Biochemist: The target is the large ribosomal subunit protein bL21 from Bacteria, and the binder is a 71-residue minibinder.
Target sequence: MPKTDTKEKPFAVIPTGGKQYIVHEGDELDIEKIDAEEGGEVEFEAVLMTGKSGDVSIGDPEVDSVAVTGEVLEHGKGEKVEVVKFKRKNNYHRVRGHRQPYTTVKITSIS
Starting binder sequence: SKYERLYRYYKRELRRLEREARRLYREIEKEGGPEKYGAGSKKMDQFVDLMEQIRVVKKIIRILEEFMAQQ

Predicted starting complex, target first:
């Protein structure tokens, strides 16, 4: 699929858990944990901005004509943390994961 | 216009996030910098999260700027 088609793909900006997310239909993303069951449906009550076919709709403060829904895929916590051993010459590498709770959702509809 | 109001909101949010990022970075530097802070540091994790949110908000601002320039 050519990436140029993504300009025509609908998007929405949603605020949840004190963070902002730019989403498209079919996206799977990790958001701040929400209180919903795995396999359950979630509707994001606030949509601040949406775009479709080169036209952008802006809320004042919310876009009333658009709903964003998703499916809860899982709840989890961060990835592995790799501990780097100290070396005398100050060469060390660090790989970090998130330890904060999160919810993975799949965006099923931006309407 | 509502575009200008939302743009100002995100510009303000970006400034807030950048201030917090600078504050957190200064704390990390005071404790010996990222290379001496230790693996799995909570402050470093928080800083990385904050920088990611700054990147998202900057994208939103850029979308708004491009749309307003086409008007």
Every structure and outcome discussed here is computed, not measured, so real binding could turn out differently. In trial 1 the starting design is the template, and four substitutions go in together: tyrosine in place of Arg5 on helix 1, arginine in place of Glu35 in the loop between the helices, and leucine in place of Ala39 and valine in place of Ser41, both at the start of helix 2. How does that fare?

Structural biologist: It scores level with the template, so the starting design stays. In the template, the binder's Arg5 forms a salt bridge with the target's Asp60. Tyr5 has no positive charge to continue it and settles on nothing steady. The other three positions have no steady target contact before or after. The pose also shifts, so the level score may hide small gains and losses that the contacts don't separate.

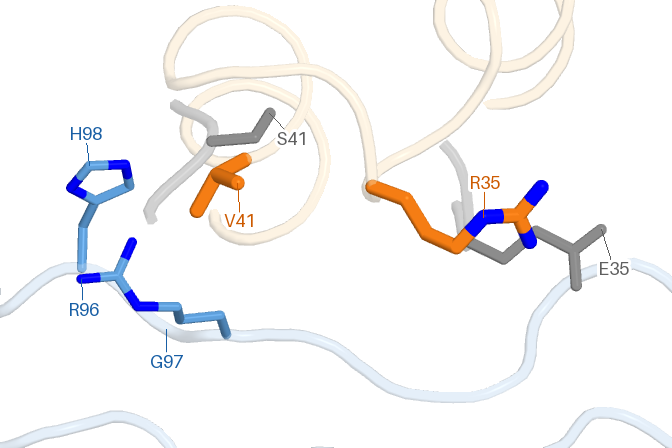
Close-up of arginine in place of Glu35 and valine in place of Ser41, with the old side chains gray, the new ones orange and the target's Arg96, Gly97 and His98 blue; the old binder is laid onto the new pose. Only one of the repeated predictions is pictured each time, with dashes for its possible hydrogen bonds; the text goes by what most predictions agree on, which may be fewer bonds.

Biochemist: Trial 2 returns to the starting design and makes four other substitutions: methionine in place of Glu4 on helix 1, tyrosine in place of Pro34 in the loop, and, on helix 2, tyrosine in place of Asp45 and isoleucine in place of Leu64. What is the prediction?

Structural biologist: It ranks higher than the template, so all four substitutions are carried forward. The clearest new contact is at position 45. Asp45 only grazes the target's Arg96 and Gly97, whereas Tyr45 lies against His98 and Gln100. A broad aromatic ring probably offers this loop more surface than a short acid does. Ile64 keeps Leu64's contacts with Met49 and Ile58, and positions 4 and 34 touch nothing steadily. Since the four arrive together and the pose shifts, Tyr45 can't be given sole credit.

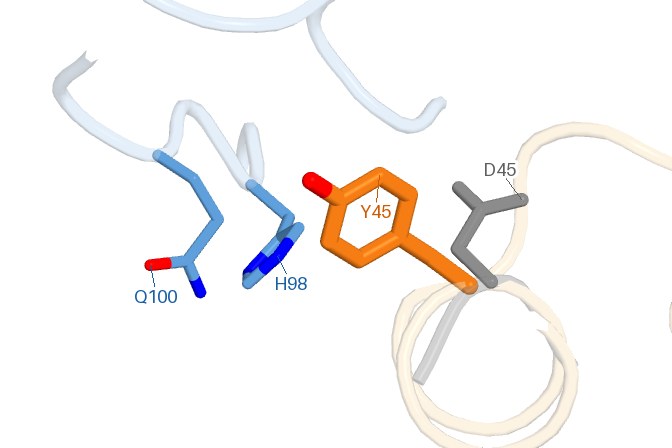
Close-up of tyrosine in place of Asp45, with the target's His98 and Gln100; the old binder is laid onto the new pose.

Biochemist: On that new template, trial 3 puts asparagine in place of Lys2 near the start of the chain, tryptophan in place of Tyr3 on helix 1, isoleucine in place of Tyr37 in the loop, and tryptophan in place of Ile63 on helix 2. Does the extra aromatic bulk matter?

Structural biologist: The combination comes out behind in the prediction, and the template stays. That isn't for want of contacts where the changes are made. Trp3 adds Met49 and Val56 to the Ile58 contact Tyr3 already has, Trp63 adds Ile22 to Phe11 and Met49, and Asn2 touches Ile58 as well as Asp60. Position 37 is idle throughout. The loss shows up next door, where the binder's Ile64 gives up both Met49 and Ile58. Perhaps the large rings crowd it out, though the trial can't say which one would be responsible.

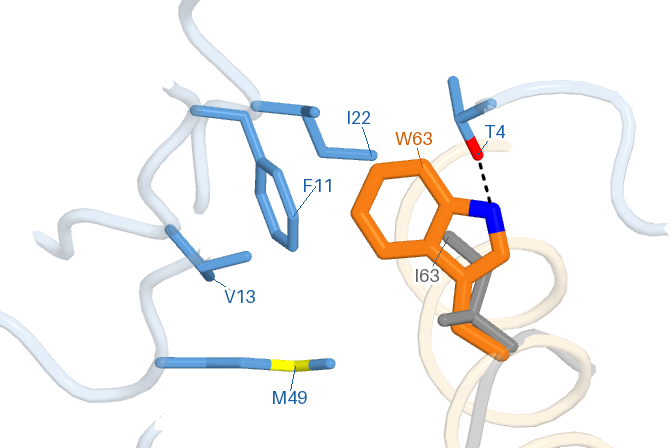
Close-up of tryptophan in place of Ile63, with the target's Thr4, Phe11, Val13, Ile22 and Met49; the old binder is laid onto the new pose.

Biochemist: Trial 4 places glutamate at Lys2, lysine at Leu6 on helix 1, tyrosine at Lys36 in the loop, and phenylalanine at Ile60 on helix 2. How does the model judge that set?

Structural biologist: It is much less likely to bind, by the model, and none of it is kept. The variant has no reliably placed complex, so its new contacts can't be read. In the template, Leu6 rests on the target's Ile58, Ile60 on Val13 and Ile22, and Lys2 on Asp60, while Lys36 is idle. A charged lysine in Leu6's place is a poor match for greasy Ile58, which may be part of the problem. The trial doesn't isolate it.

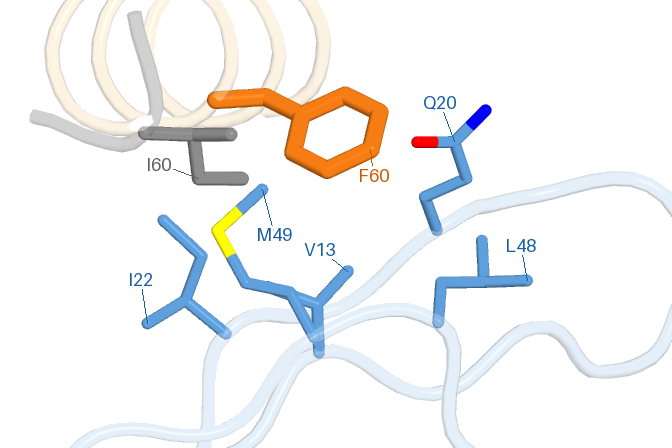
Close-up of phenylalanine in place of Ile60, with the target's Val13, Gln20, Ile22, Leu48 and Met49.

Biochemist: Trial 5 is smaller: arginine in place of Lys36 in the loop and alanine in place of Val56 in the middle of helix 2. What happens?

Structural biologist: The pair scores far below the template, which remains in place. Again the predicted complex is too uncertain to show new contacts. Lys36 has no steady contact to lose, and arginine keeps its charge, so suspicion falls on position 56. There, Val56 sits against the target's Gln20 and Ile22. Alanine is smaller and probably fills that spot less well.

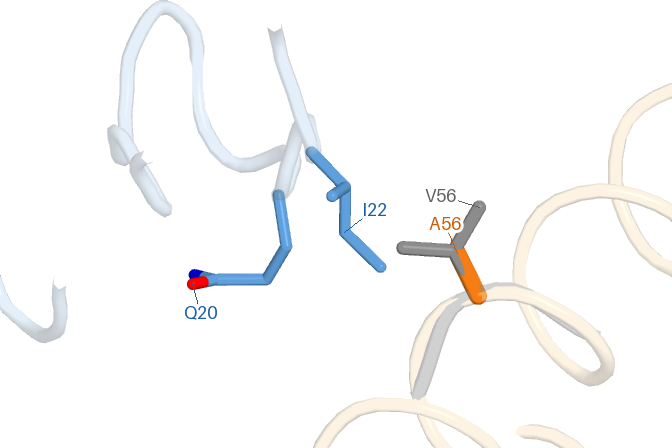
Close-up of alanine in place of Val56, with the target's Gln20 and Ile22; the variant is laid onto the earlier design's pose.

Biochemist: Trial 6 has alanine at Val56 again, now with leucine in place of Tyr10 on helix 1, and glutamate in place of Asp49 and leucine in place of Phe67 on helix 2. Where does it land?

Structural biologist: Far behind the template in the prediction, so nothing carries over. The template's Tyr10 hydrogen-bonds to the target's Gln20 and lies against it, Asp49 pairs with Lys19, and Phe67 covers Val56 of the target. What replaces those contacts is unclear, because the complex isn't placed with confidence. The smaller alanine at position 56 is a plausible contributor, as in trial 5, but the other three changes could also matter.

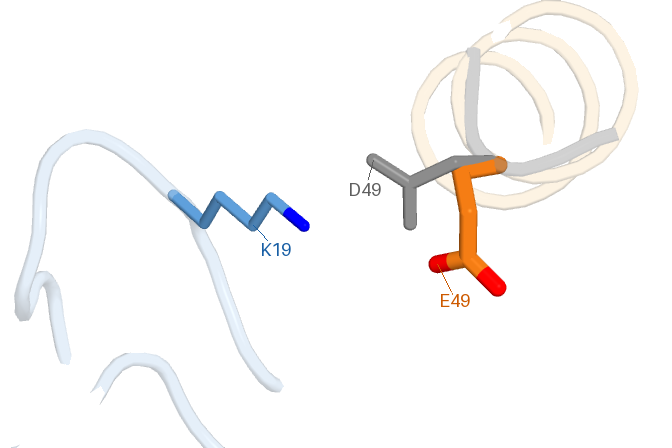
Close-up of glutamate in place of Asp49, with the target's Lys19; the variant is laid onto the earlier design's pose.

Biochemist: Trial 7 tests tryptophan in place of Arg5 on helix 1 together with asparagine in place of Gln53 on helix 2. Is either chemistry welcome?

Structural biologist: Together they are predicted to diminish binding, and the template holds. Arg5 has its salt bridge with the target's Asp60, while Gln53 touches Lys19 and its side chain hydrogen-bonds to the backbone of Gln20. Asparagine carries the same amide on a shorter side chain, so it may not reach as well. The variant's pose is too uncertain to confirm that, or to clear Trp5.

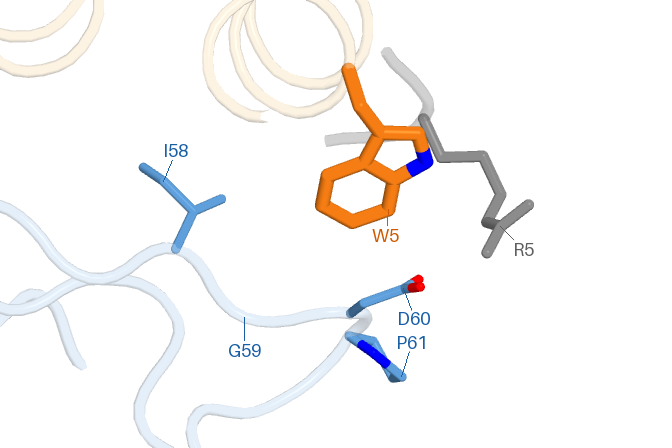
Close-up of tryptophan in place of Arg5, with the target's Ile58, Gly59, Asp60 and Pro61.

Biochemist: Asparagine at Gln53 returns in trial 8, alongside three other helix 2 substitutions: serine in place of Gly40, leucine in place of Lys59 and tyrosine in place of Phe67. What does the model say?

Structural biologist: This set ranks far lower than the template and is dropped. Gly40 is idle in the template, Lys59 rests on the target's Ile22, and Phe67 covers Val56. The shorter reach of Asn53 may hurt here too, but it has now appeared only in company. With no trustworthy pose for the variant, the contacts don't divide the blame.

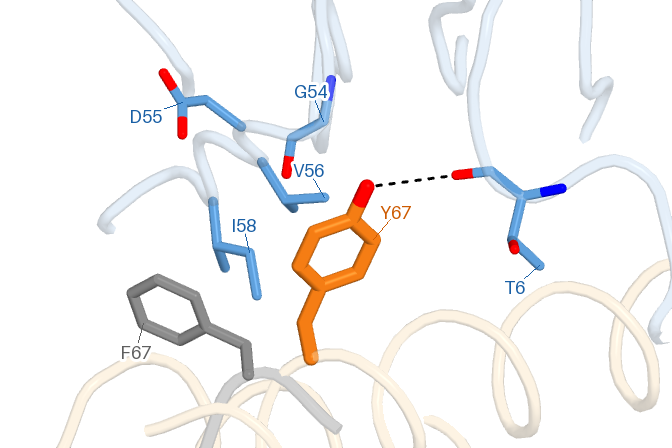
Close-up of tyrosine in place of Phe67, with the target's Thr6, Gly54, Asp55, Val56 and Ile58.

Biochemist: Trial 9 goes back to Val56 with asparagine, and adds alanine in place of Glu31 near the end of helix 1. Does a polar side chain suit that spot?

Structural biologist: Not by this prediction: the pair scores below the template, which is unchanged. Glu31 has no steady target contact, so position 56 is again the likelier cause. Asparagine is polar and probably a weaker partner than valine for the target's Ile22. The uncertain complex leaves that as an inference.

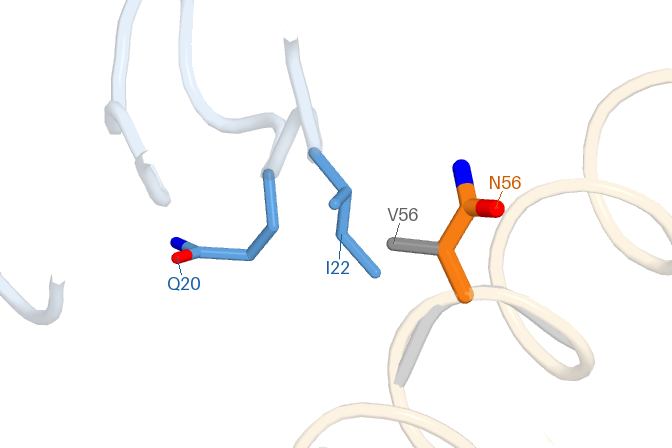
Close-up of asparagine in place of Val56, with the target's Gln20 and Ile22; the variant is laid onto the earlier design's pose.

Biochemist: In trial 10, glutamate replaces Lys2 once more, this time with valine in place of Ile63 on helix 2. The second change looks mild. Is the result?

Structural biologist: No, the variant is far less likely to bind, by the model, and the template stands. Lys2 lies by the target's Asp60, and a glutamate there would set two negative charges near each other, which may well be unfavorable. Ile63, meanwhile, touches Phe11 and Met49, and valine is a little smaller. The pose isn't dependable, and the trial doesn't separate the two substitutions.

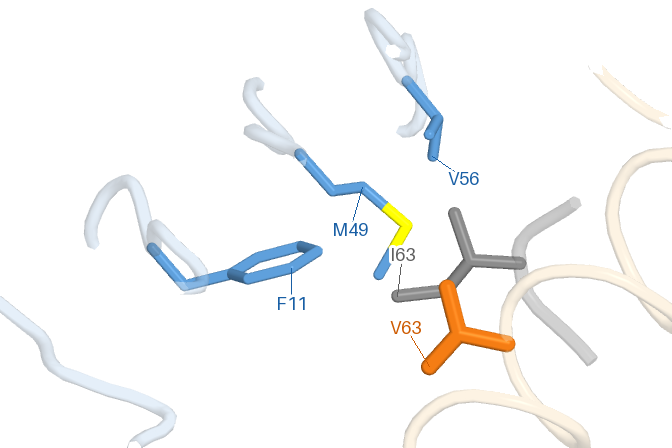
Close-up of valine in place of Ile63, with the target's Phe11, Met49 and Val56.

Biochemist: Trial 11 swaps in leucine for Glu31 on helix 1 and glutamine for Asp49 on helix 2. What does losing the charge at 49 do?

Structural biologist: Very little: the variant ties with the template, which is retained. Asp49's salt bridge with the target's Lys19 becomes a hydrogen bond from Gln49 to the same residue. Glutamine is still polar, which may be enough here. Phe67 also gains a contact with the target's Asp55, and position 31 stays idle.

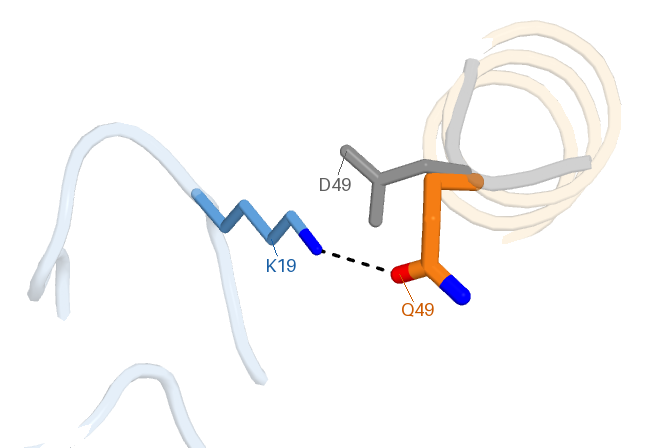
Close-up of glutamine in place of Asp49, with the target's Lys19; the old binder is laid onto the new pose.

Biochemist: Trial 12 puts glutamine in place of Tyr10 on helix 1 and leucine in place of Ser41 at the start of helix 2. Which way does it go?

Structural biologist: It is predicted to boost binding by a large margin, and both substitutions join the template. Gln10 gives up the contact of Tyr10's ring with the target's Gln20 but keeps a hydrogen bond to it. Leu41 touches Arg96, where Ser41 has no steady contact. The pose shifts as well, bringing Arg5 against Asp60 and Ile60 against Gln20. The larger side chain at 41 may help by covering more of the loop, but the gain belongs to the pair.

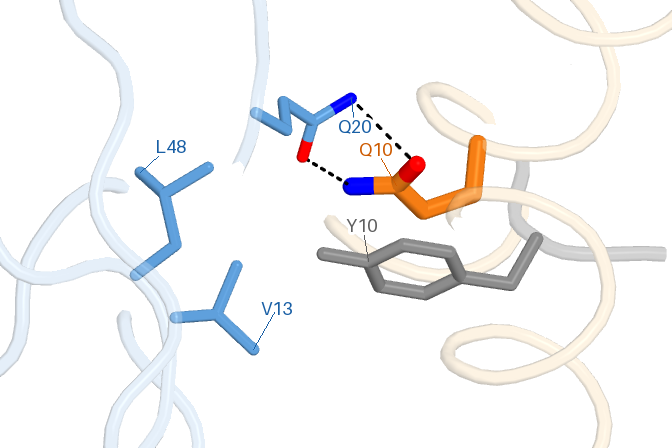
Close-up of glutamine in place of Tyr10, with the target's Val13, Gln20 and Leu48.

Biochemist: From this template, trial 13 tries phenylalanine in place of Glu31 on helix 1 and histidine in place of Phe47 on helix 2. Any effect?

Structural biologist: None to speak of; the scores are about equal and the template is kept. Neither position has a steady target contact, before or after, which fits the flat result.

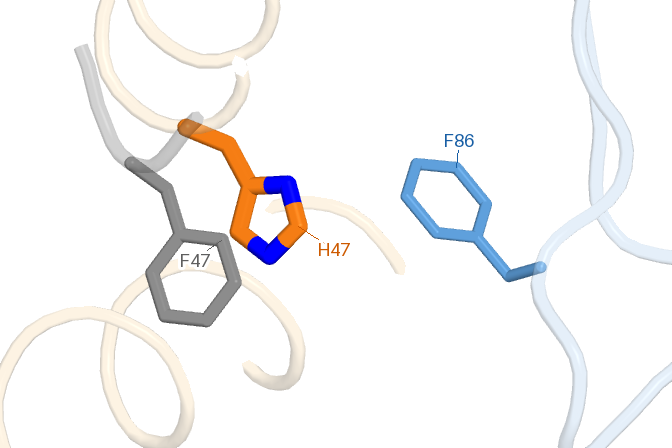
Close-up of histidine in place of Phe47, with the target's Phe86.

Biochemist: Trial 14 combines valine in place of Tyr3 and histidine in place of Gln10 on helix 1 with leucine in place of Val56 and tyrosine in place of Phe67 on helix 2. How does it compare?

Structural biologist: It falls far below the template, and all four are left out. Several contacts survive: Val3 still meets the target's Ile58, His10 still hydrogen-bonds to Gln20, and Tyr67 still covers Val56 and Ile58. Lys2 even gains a hydrogen bond to the backbone of Ile58. But Leu56 only brushes Gln20, Tyr21 and Ile22, Arg5 leaves Asp60, and Ile60 leaves Gln20. Leucine is bulkier than valine and may fit poorly at 56, though the combination leaves that unproven.

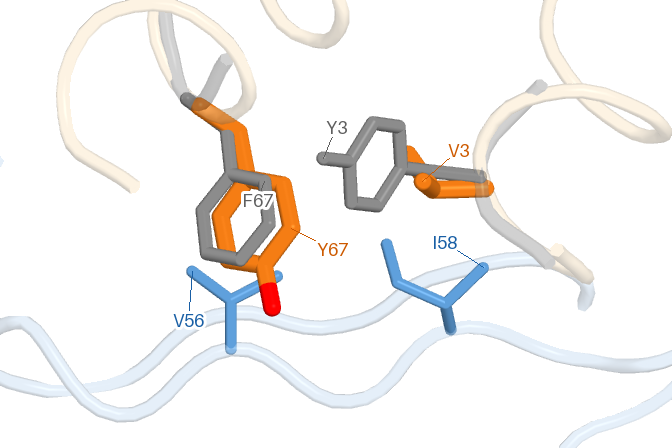
Close-up of tyrosine in place of Phe67 and valine in place of Tyr3, with the target's Val56 and Ile58; the old binder is laid onto the new pose.

Biochemist: Trial 15 sets glutamine in place of Ile63 and methionine in place of Gln70, both on helix 2. What follows?

Structural biologist: A much lower score than the template's, so neither is adopted. Ile63 sits firmly against the target's Phe11 and Met49, while Gln63 merely skims them. A polar side chain is probably a poor partner for those two greasy residues. Position 70 has no steady contact either way, which points toward 63.

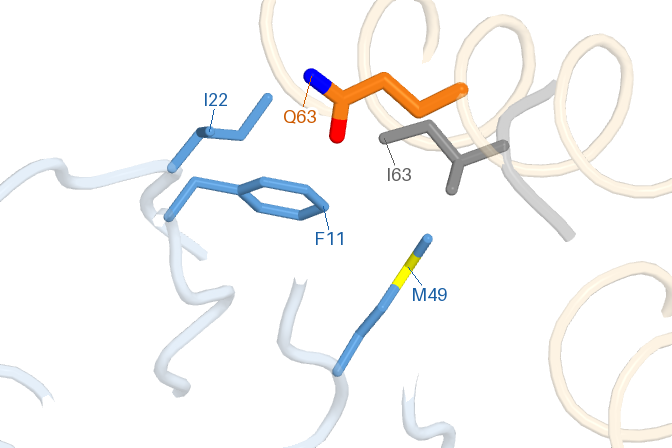
Close-up of glutamine in place of Ile63, with the target's Phe11, Ile22 and Met49.

Biochemist: In trial 16, glutamine replaces Glu66 and methionine replaces Phe67, near the end of helix 2. Does the lost ring count?

Structural biologist: Apparently not: the variant is on a par with the template, which stays. Met67 touches the target's Val56 and Ile58 just as Phe67 does, so a hydrophobic side chain may suffice without the ring. Glu66's faint touch on Met1 disappears, and the pose shifts.

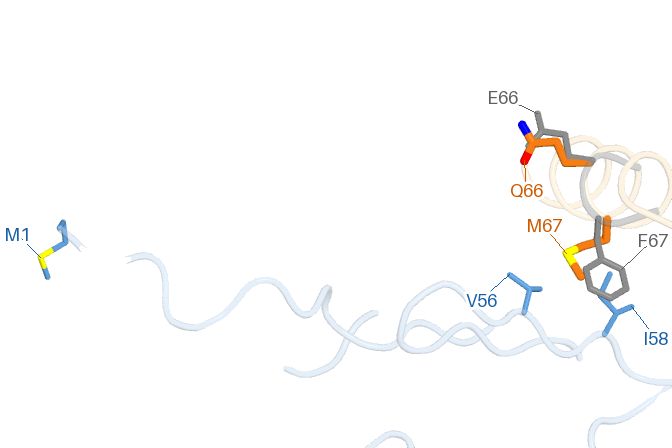
Close-up of methionine in place of Phe67 and glutamine in place of Glu66, with the target's Met1, Val56 and Ile58.

Biochemist: Trial 17 has methionine in place of Tyr9 and glutamine in place of Glu18 on helix 1, plus arginine in place of Lys42 and valine in place of Phe67 on helix 2. What is the verdict?

Structural biologist: It comes out ahead in the prediction, and all four enter the template. Tyr9 only skims the target's Gln20, while Met9 rests on Pro61, a reasonable match between nonpolar side chains. Arg42 reaches His98, which Lys42 does not, and Arg5 adds Pro61 to its contacts. Val67 keeps both Val56 and Ile58, and position 18 is idle. No single substitution can claim the gain.

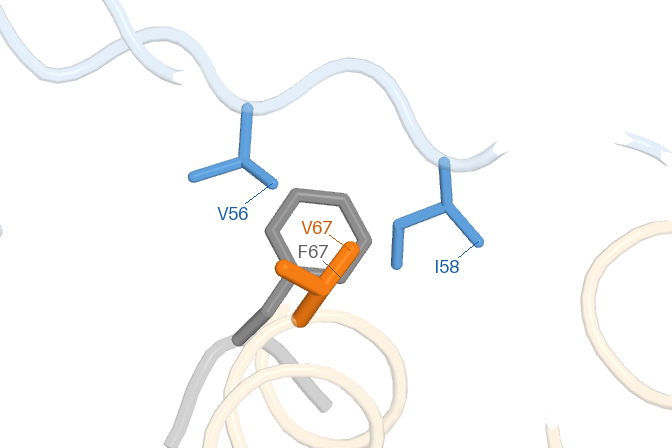
Close-up of valine in place of Phe67, with the target's Val56 and Ile58.

Biochemist: Trial 18 puts glutamate in place of Tyr3 and alanine in place of Leu6 on helix 1, glutamate in place of Tyr34 in the loop, and glycine in place of Asp49 on helix 2. Where does that leave things?

Structural biologist: Level with the template, so the template is not replaced. The contacts don't explain the tie. Glu3 and Ala6 only graze the target's Ile58, Tyr34's contact with Phe86 goes, and so does Asp49's salt bridge with Lys19. Arg5 leaves Asp60 and Pro61, and Leu41 leaves Val95. On the other side, Lys2 meets Asp60, and Gln53 hydrogen-bonds to the backbone of Gln20.

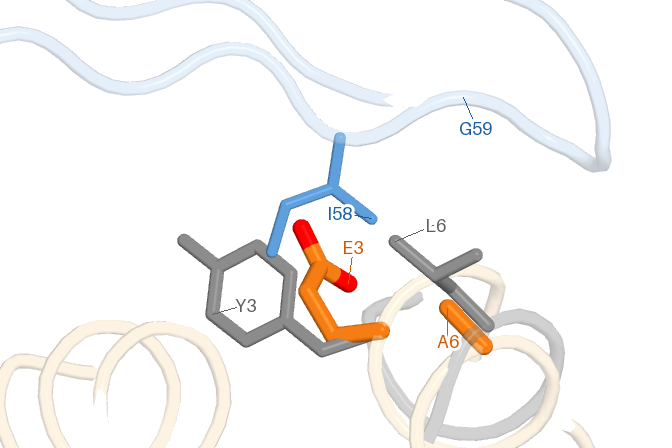
Close-up of alanine in place of Leu6 and glutamate in place of Tyr3, with the target's Ile58 and Gly59; the old binder is laid onto the new pose.

Biochemist: Which design is the overall best, then, and what does this target want from a binder?

Structural biologist: The best is the template from trial 17, which carries the substitutions of trials 2, 12 and 17 and scores far above the starting design.
Best binder sequence: SKYMRLYRMQKRELRRLQREARRLYREIEKEGGYEKYGAGLRKMYQFVDLMEQIRVVKKIIRIIEEVMAQQ

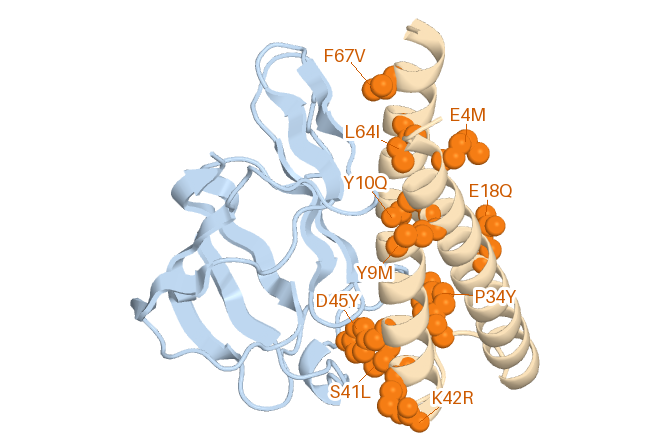
The whole final complex, with the target pale blue, the binder pale orange and the side chains that differ from the start shown as orange spheres.

Structural biologist: The predictions favor a hydrophobic stripe along helix 2. Val56, Ile60, Ile63 and Ile64 cover the target's Val13, Ile22, Met49 and Ile58, with Phe11 under Ile63. Position 56 looks the most particular: alanine, asparagine and leucine all appear only in losing trials, so keep valine. At 63, isoleucine is favored over tryptophan, valine and glutamine, most clearly over glutamine. Position 67 is more forgiving, since methionine holds level and valine sits in the best design.

Biochemist: And the polar and charged positions?

Structural biologist: Near the target's Lys19 and Gln20, keep polar side chains: glutamine at 10 and 53, and aspartate or glutamine at 49. Asparagine at 53 appears only in losing sets. Arg5 suits Asp60, yet trial 1 ties without it, so it seems helpful rather than essential. Avoid glutamate at position 2, near that same aspartate; both trials with it score far lower, though always in company. Along the target's loop from Val95 to His98, the favored side chains are larger ones: Leu41, Arg42 and Tyr45. Each arrived with other changes, so their separate worth is still open, as is whether any of these designs binds outside the model.